Student: What is the target, and what does its site look like?

Tutor: It is RsfS, the bacterial ribosomal silencing factor. The site spans strands, loops and a helical stretch, mixing aromatic and aliphatic side chains with charged ones.

Student: Here is the target sequence: MNSTDLAHRISDIIFTKKGFNVLAIDLRNLVSFTDYFVICSADSDTQVKAIADQVDKVLSDEGIKCWHKEGLRALSWVLLDYVDVVVHIFKKESRDFYNLEKLWGDAPSEKMKDPLEKTAVKAK

And here is the starting antibody Fv: VH: QVQLQQWGAGLLKPSETLSLTCAVYGGSFDNYLWSWIRQPPGKGLEWIGEINDKGSTKYNPSLKSRVTMSVDTSKNQFSLKVSSVTAADTAVYFCARLQGEGGEKEVWGKGTTVTVSS VL: QSVLTQPPSASGTPGQRVSISCSGSSSDYDEFLVWWYQQLPGTAPKLLIFANNKRPSGVPDRFSGSKSGTSASLAISGLRSEDEADYYCAALDFSVESWVFGTGTKVTVL

The predicted pose of the binder on its target:
Amino acid sequence: MNSTDLAHRISDIIFTKKGFNVLAIDLRNLVSFTDYFVICSADSDTQVKAIADQVDKVLSDEGIKCWHKEGLRALSWVLLDYVDVVVHIFKKESRDFYNLEKLWGDAPSEKMKDPLEKTAVKAK
Amino acid sequence: QVQLQQWGAGLLKPSETLSLTCAVYGGSFDNYLWSWIRQPPGKGLEWIGEINDKGSTKYNPSLKSRVTMSVDTSKNQFSLKVSSVTAADTAVYFCARLQGEGGEKEVWGKGTTVTVSS
Amino acid sequence: QSVLTQPPSASGTPGQRVSISCSGSSSDYDEFLVWWYQQLPGTAPKLLIFANNKRPSGVPDRFSGSKSGTSASLAISGLRSEDEADYYCAALDFSVESWVFGTGTKVTVL
Repeated sequence: MNSTDLAHRISDIIFTKKGFNVLAIDLRNLVSFTDYFVICSADSDTQVKAIADQVDKVLSDEGIKCWHKEGLRALSWVLLDYVDVVVHIFKKESRDFYNLEKLWGDAPSEKMKDPLEKTAVKAK
Repeated sequence: QVQLQQWGAGLLKPSETLSLTCAVYGGSFDNYLWSWIRQPPGKGLEWIGEINDKGSTKYNPSLKSRVTMSVDTSKNQFSLKVSSVTAADTAVYFCARLQGEGGEKEVWGKGTTVTVSS
Repeated sequence: QSVLTQPPSASGTPGQRVSISCSGSSSDYDEFLVWWYQQLPGTAPKLLIFANNKRPSGVPDRFSGSKSGTSASLAISGLRSEDEADYYCAALDFSVESWVFGTGTKVTVL
């Protein structure tokens, strides 16, 4: 699975636990340390953990191992490092303070959509 | 290329307020985190705090009661005040752009020596 | 207040590998990302490694970082005379969203 497909796969998993404001940032032409950030928001510590656990479980079941994880005790900002994609799961306040999407504003980005929402919109 | 230039009073008496300013050249001020870090003579580095371009701050808990940071976005500047200084506040003070996962974007000022007389 | 402990010194001869450890005092540090800085005398710190093991553009690949549990390590392979400096680890402590610097290590090239 290439890094673009992995970023989209991770985004789809995030939506299954109602993560929101999901953004994929394409870093391939700017840095050498990763290809994508996938950034999302959650409303609570419990939801941050649910998203993190689901991403880890689903990708592990698909044979994709997380290289390392950080932030699982405080749950205000969780980082999951898949090498070619780094996942950032934030409570809203922490996302606003650290502002990673604006920090990397020179990079192409894609606002991701919930697969179920895409299906519902098509029915109209 | 982004550069940081810093200035402020270098010699203080006990109980005075330390005041330093850092100006940002050659790049954007907005959407970054701006930090102050100090290093006492012959000792290690101590992070003082950070401020975003909207003026929100996070401070080192051990210094929080004496520290105030501010921004002036019209001048692309940020500032540090440390009240009620003592000899323990004698250090080289650095301003820096520290961005966490934005490591490629890190920039440091050259430092300002501050001496608090005994 | 959190403390990151480093050995006060390390040494090697040119061409050797030198490693510097950085450890937290409790399980609180199993949830931190680690940065590494080089500080030449009379200069500001220079970033070598960020987020445990990532190297900024322009930093030679003989500098590498790793983390295992509550301990992080900076390795300098192919040691050169210009590597003689002070080295600091730093961490973003996610629980209080605050930066902490390590105690520092003086590397001497013999």

How should I read the variants?

Tutor: Each is made from the best design so far, the incumbent, and compared with it. All structures and outcomes here are computed, not measured. Numbering runs sequentially along each chain, without an antibody scheme. Antibody residues are marked heavy or light, and all others belong to the target.

Student: What does light Leu33Tyr do?

Tutor: The modelled interaction gets stronger, and this variant becomes the incumbent. In CDR-L1, leucine rests against the target's His68, Glu70 and Leu79. Tyrosine keeps those contacts, hydrogen-bonds to Asp81 and makes backbone hydrogen bonds with His68 and Glu70. A ring with a polar tip seems to suit this mixed surface, although light Asp30 loses its salt bridge to Arg73.

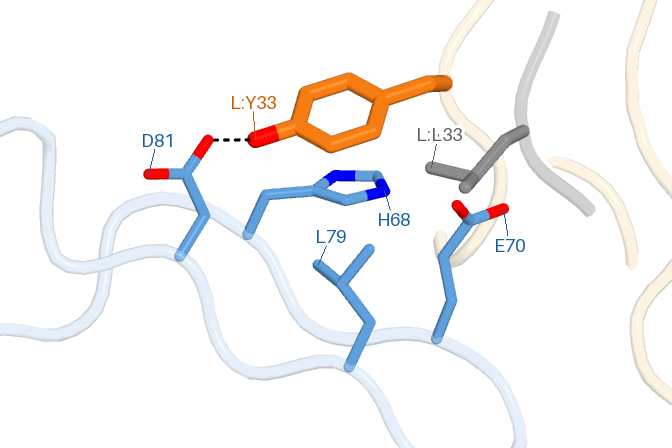
Light Leu33Tyr, with the old side chain in gray, the new one in orange, and target His68, Glu70, Leu79 and Asp81 in blue. In every panel, a dashed line is a polar contact in that particular model; the text counts only contacts that most of the models share.

Student: And light Glu31His, in the same loop?

Tutor: It is predicted to be harmless but no help, so the incumbent stays. Either residue makes a backbone hydrogen bond with His68, which may be why the side chain matters little.

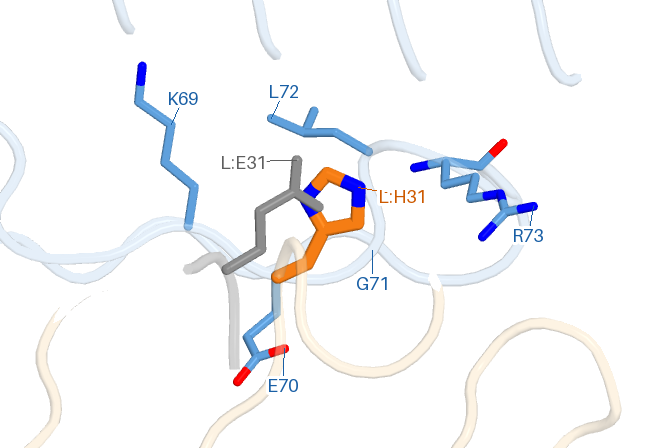
Light Glu31His beside the target stretch from Lys69 to Arg73.

Student: How does heavy Asn52Trp fare?

Tutor: It underperforms in silico and is dropped. This CDR-H2 asparagine touches Phe97 and hydrogen-bonds to its backbone. Tryptophan may be too bulky there, but the variant cannot be placed reliably on the target, so that is a guess.

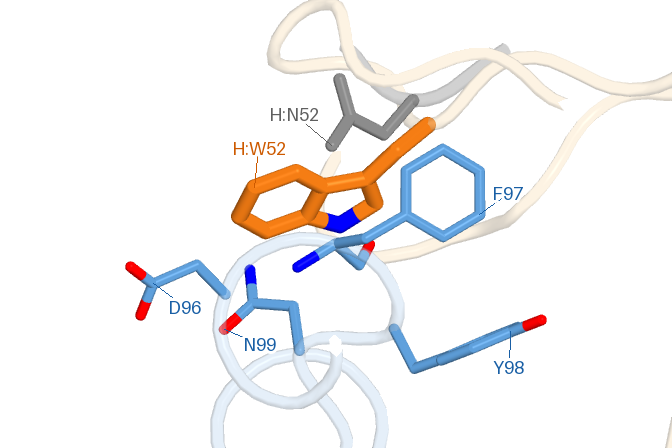
Heavy Asn52Trp laid onto the earlier design's pose, with target Asp96, Phe97, Tyr98 and Asn99.

Student: What about heavy Lys105Phe + light Glu97Met?

Tutor: That is a large predicted loss, and neither is kept. In the incumbent, the CDR-H3 lysine lies against Trp104, while the CDR-L3 glutamate hydrogen-bonds to Ser94 and touches Tyr98. Methionine would be a poor replacement in that bond, but the variant has no trustworthy pose, and the blame cannot be divided.

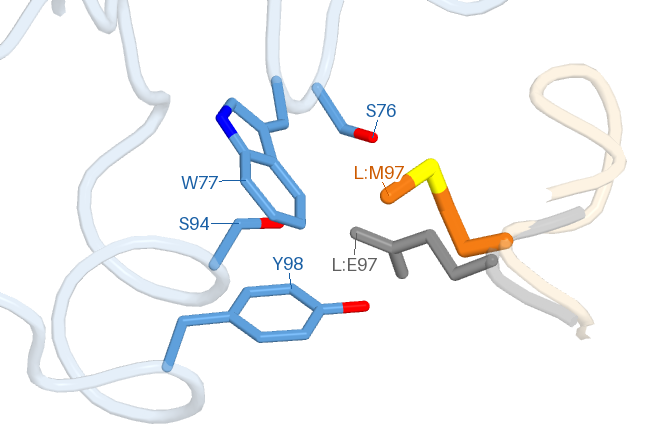
Light Glu97Met laid onto the earlier design's pose, with target Ser76, Trp77, Ser94 and Tyr98.

Student: What happens with light Phe32Val?

Tutor: It outperforms the incumbent in silico and replaces it. Both side chains only graze His68 and Glu70, so direct contacts do not explain the gain. Elsewhere, heavy Lys105 meets Leu103 and light Lys54 hydrogen-bonds to the backbone of Phe33, suggesting an indirect effect.

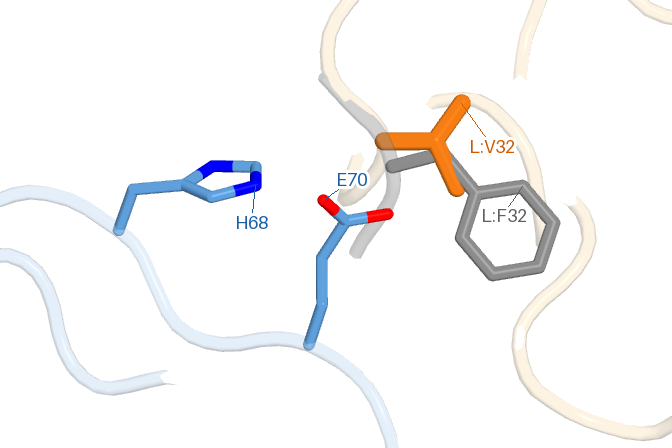
Light Phe32Val with target His68 and Glu70.

Student: And light Val32Ala + light Tyr33Asn?

Tutor: The pair is expected to reduce affinity and is set aside. Alanine stays as peripheral as valine. Asparagine hydrogen-bonds to His68 and contacts Glu70, but lacks tyrosine's bond to Asp81. Its shorter reach is a plausible cause, though this variant does not isolate it.

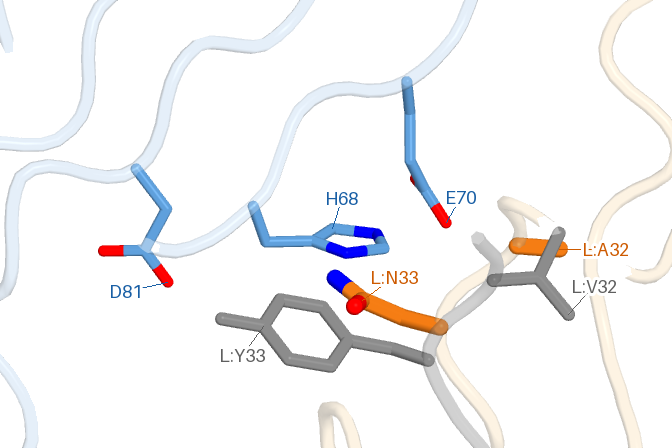
Light Val32Ala + light Tyr33Asn with target His68, Glu70 and Asp81.

Student: What comes of light Phe94Ser?

Tutor: The modelled interaction gets weaker, so phenylalanine stays. Its ring, in CDR-L3, lies against Glu70, Gly71 and Trp77. Serine instead hydrogen-bonds with the backbone of Gly71 and Ala74, and the pose shifts. Those polar links apparently do not repay the lost aromatic contact.

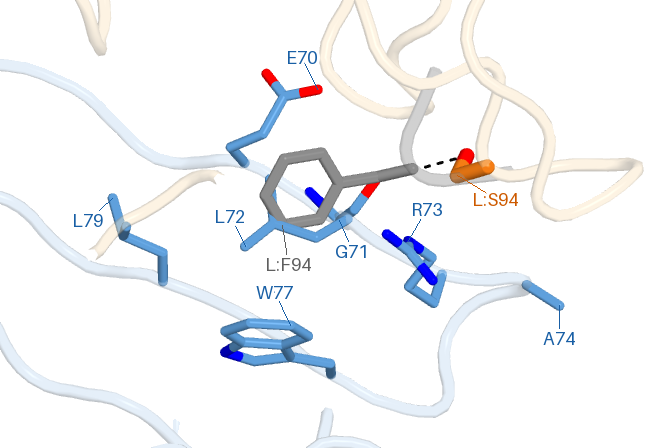
Light Phe94Ser with target residues including Glu70, Gly71, Arg73, Ala74 and Trp77.

Student: How about heavy Glu50Val + heavy Lys105Phe?

Tutor: Together they are predicted to be harmful, and the incumbent stands. Valine in CDR-H2 touches Phe97 as glutamate does. Phenylalanine, however, finds no lasting contact, whereas lysine lies along Leu103 and Trp104. Heavy Asn31 also loses its hydrogen bond to Asn99. Both variants containing heavy Lys105Phe lose, which casts suspicion on it, but neither tests it alone.

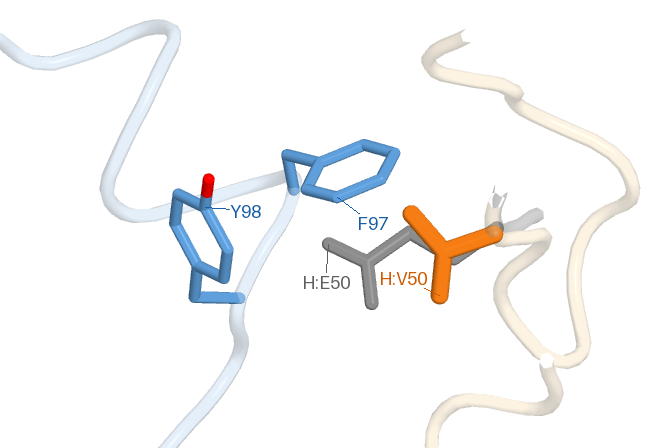
Heavy Glu50Val with target Phe97 and Tyr98.

Student: What does light Tyr33Thr do?

Tutor: It underperforms in silico, and tyrosine is retained. Threonine hydrogen-bonds to His68 and Glu70, but the link to Asp81 disappears. Leucine, asparagine and threonine all lack that bond, so reaching Asp81 with a hydroxyl probably contributes to tyrosine's advantage.

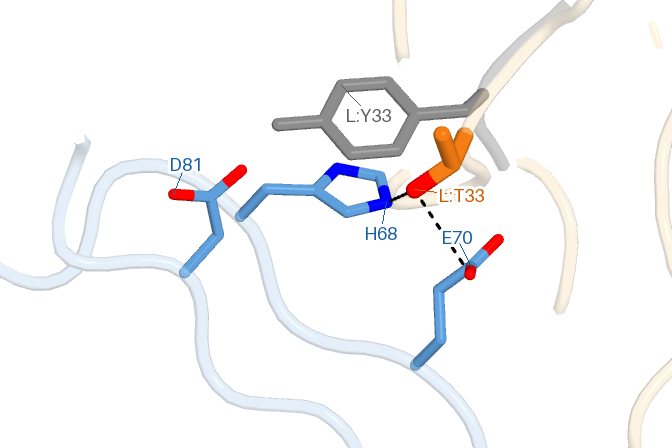
Light Tyr33Thr with target His68, Glu70 and Asp81.

Student: And heavy Glu101Trp?

Tutor: This substitution is expected to enhance affinity and is carried forward. The CDR-H3 glutamate touches Phe33 and Phe37, while tryptophan spreads across Phe37, Trp77, Leu79 and Val86. These strand residues form a hydrophobic patch, which an indole likely suits better than a carboxylate that is costly to pull from water.

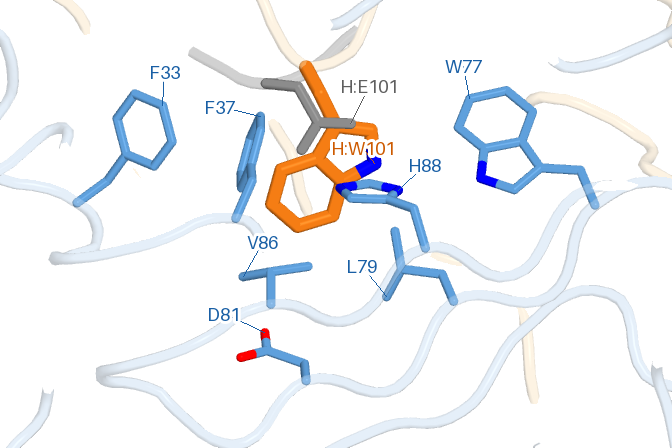
Heavy Glu101Trp with target residues including Phe33, Phe37, Trp77, Leu79 and Val86.

Student: What about heavy Asn31Asp + heavy Gly102Lys?

Tutor: Predicted binding is essentially unchanged, so neither is adopted. Aspartate in CDR-H1 preserves asparagine's hydrogen bond to Asn99 and contact with Lys102. Where glycine only brushes Leu103 and Trp104, lysine settles against both and forms a salt bridge with Asp106. But heavy Trp101 loses Trp77 and heavy Lys105 loses Leu103, so the changes may cancel.

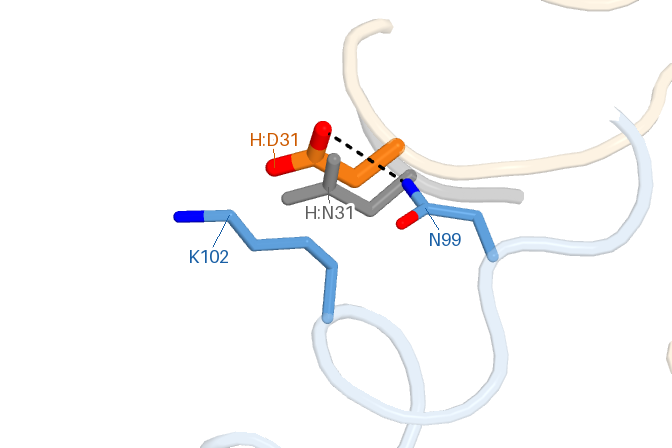
Heavy Asn31Asp with target Asn99 and Lys102.

Student: How does heavy Glu50Asp + heavy Asn52Tyr compare?

Tutor: It is a predicted loss, leaving the incumbent in place. The shorter aspartate nearly loses touch with Phe97, while tyrosine maintains asparagine's contact with it. The bond from heavy Asn31 to Asn99 goes too. A large ring at heavy position 52 again accompanies a loss, though either substitution could be responsible.

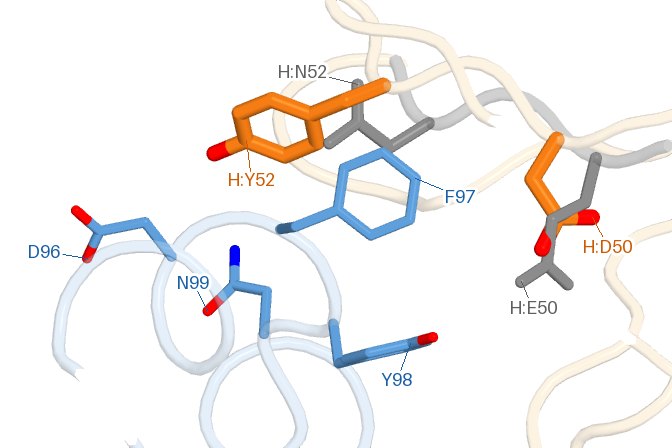
Heavy Glu50Asp + heavy Asn52Tyr with target Asp96, Phe97, Tyr98 and Asn99.

Student: And heavy Ser56Val?

Tutor: It comes out about level in silico and is not kept. Both residues touch Phe97 from CDR-H2, so either small side chain seems acceptable. Heavy Asn31 loses its bond to Asn99 here as well, suggesting that this bond alone does not explain the earlier losses.

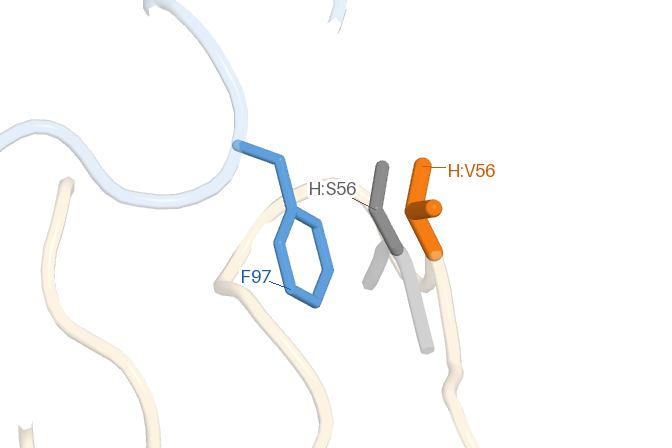
Heavy Ser56Val with target Phe97.

Student: What happens with heavy Lys58Ser?

Tutor: The modelled interaction weakens, so lysine stays. Both residues contact Phe97, leaving no obvious explanation. Lysine's long aliphatic stem may cover the ring more fully.

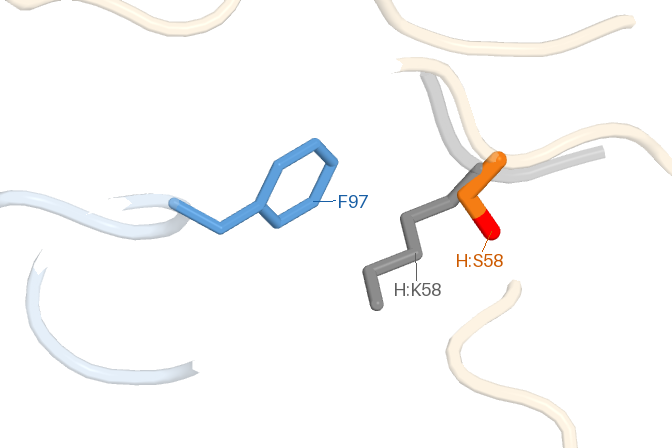
Heavy Lys58Ser with target Phe97.

Student: What of heavy Gly103Ser + light Val32Gln?

Tutor: The pair is predicted to be helpful and enters the incumbent. Neither glycine nor serine holds a target contact, and glutamine, like valine, merely skims His68 and Glu70. The contacts explain neither the gain nor which substitution supplies it.

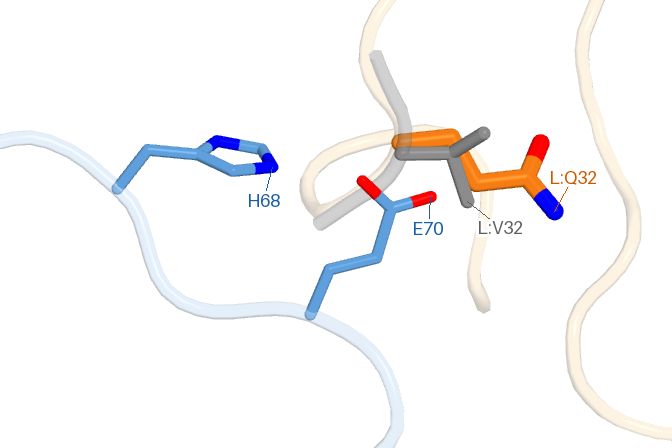
Light Val32Gln with target His68 and Glu70.

Student: How about heavy Glu104Pro + light Ser95Asp?

Tutor: That gives a predicted gain, and both carry forward. In CDR-L3, serine hardly reaches Ala74, whereas aspartate nestles against Gly71, Arg73 and Ala74 and hydrogen-bonds to the backbone of the latter two. A carboxylate is a good partner for backbone amides. Proline gives up glutamate's faint contacts with Val31 and Phe33 but might stiffen CDR-H3, so either change could contribute.

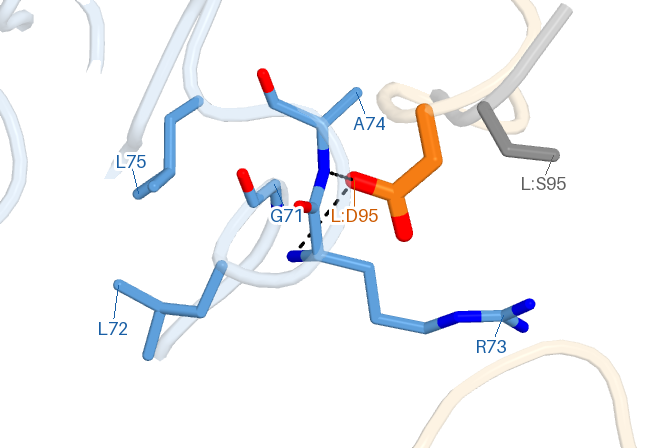
Light Ser95Asp beside the target loop from Gly71 to Leu75.

Student: And light Ala51Leu?

Tutor: It outperforms the incumbent in silico and is kept. Alanine in CDR-L2 has no stable contact, while leucine reaches the target's Phe33, plausibly burying more of that ring. Heavy Ser103 also now touches Trp104 and hydrogen-bonds to the backbone of Leu103.

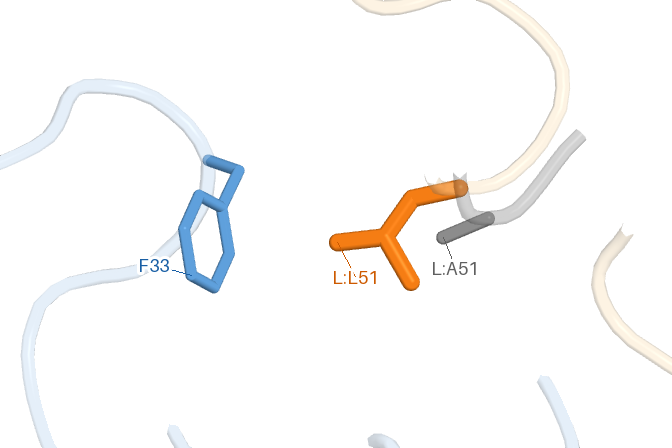
Light Ala51Leu with target Phe33.

Student: Which design is best overall?

Tutor: That one, which is predicted to bind far better than the start and has a confidently modelled interface. It carries heavy Glu101Trp + heavy Gly103Ser + heavy Glu104Pro + light Phe32Gln + light Leu33Tyr + light Ala51Leu + light Ser95Asp.

Its sequence is: VH: QVQLQQWGAGLLKPSETLSLTCAVYGGSFDNYLWSWIRQPPGKGLEWIGEINDKGSTKYNPSLKSRVTMSVDTSKNQFSLKVSSVTAADTAVYFCARLQGWGSPKEVWGKGTTVTVSS VL: QSVLTQPPSASGTPGQRVSISCSGSSSDYDEQYVWWYQQLPGTAPKLLIFLNNKRPSGVPDRFSGSKSGTSASLAISGLRSEDEADYYCAALDFDVESWVFGTGTKVTVL

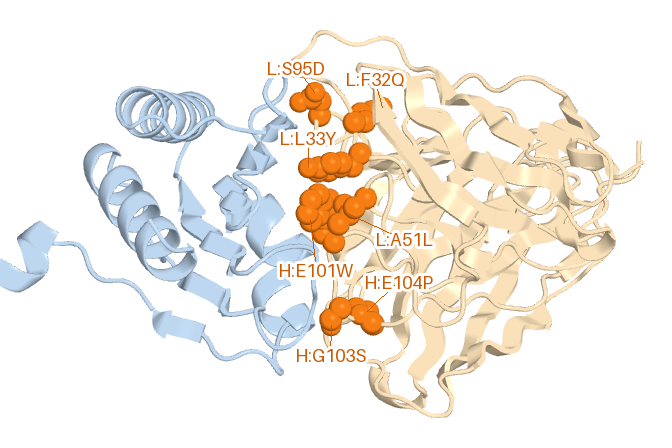
The whole final complex, with the target in pale blue, the binder in pale orange and side chains that differ from the start as orange spheres.

Student: So what does this target want from a binder?

Tutor: The predictions favor large nonpolar side chains on its hydrophobic patches: tryptophan at heavy 101 over Phe37, Trp77, Leu79 and Val86, phenylalanine at light 94 against Trp77, and leucine at light 51 beside Phe33. Nearby they favor polar groups with the reach to meet a partner, namely tyrosine at light 33 for Asp81 and, on the evidence of a paired substitution, aspartate at light 95 for the Arg73 loop.

Around the target's Phe97, they favor keeping heavy Glu50, heavy Asn52 and heavy Lys58, while heavy 56 accepts serine or valine. Light 31 also tolerates histidine, and light 32 needs no aromatic ring.

They argue against shrinking light Tyr33, light Phe94 or heavy Lys58, and against a bulky ring at heavy 52. Hydrophobic replacements for heavy Lys105 and light Glu97 look risky too, though they appear only in pairs. Extra hydrogen bonds do not guarantee a predicted gain, especially when an aromatic contact is the price.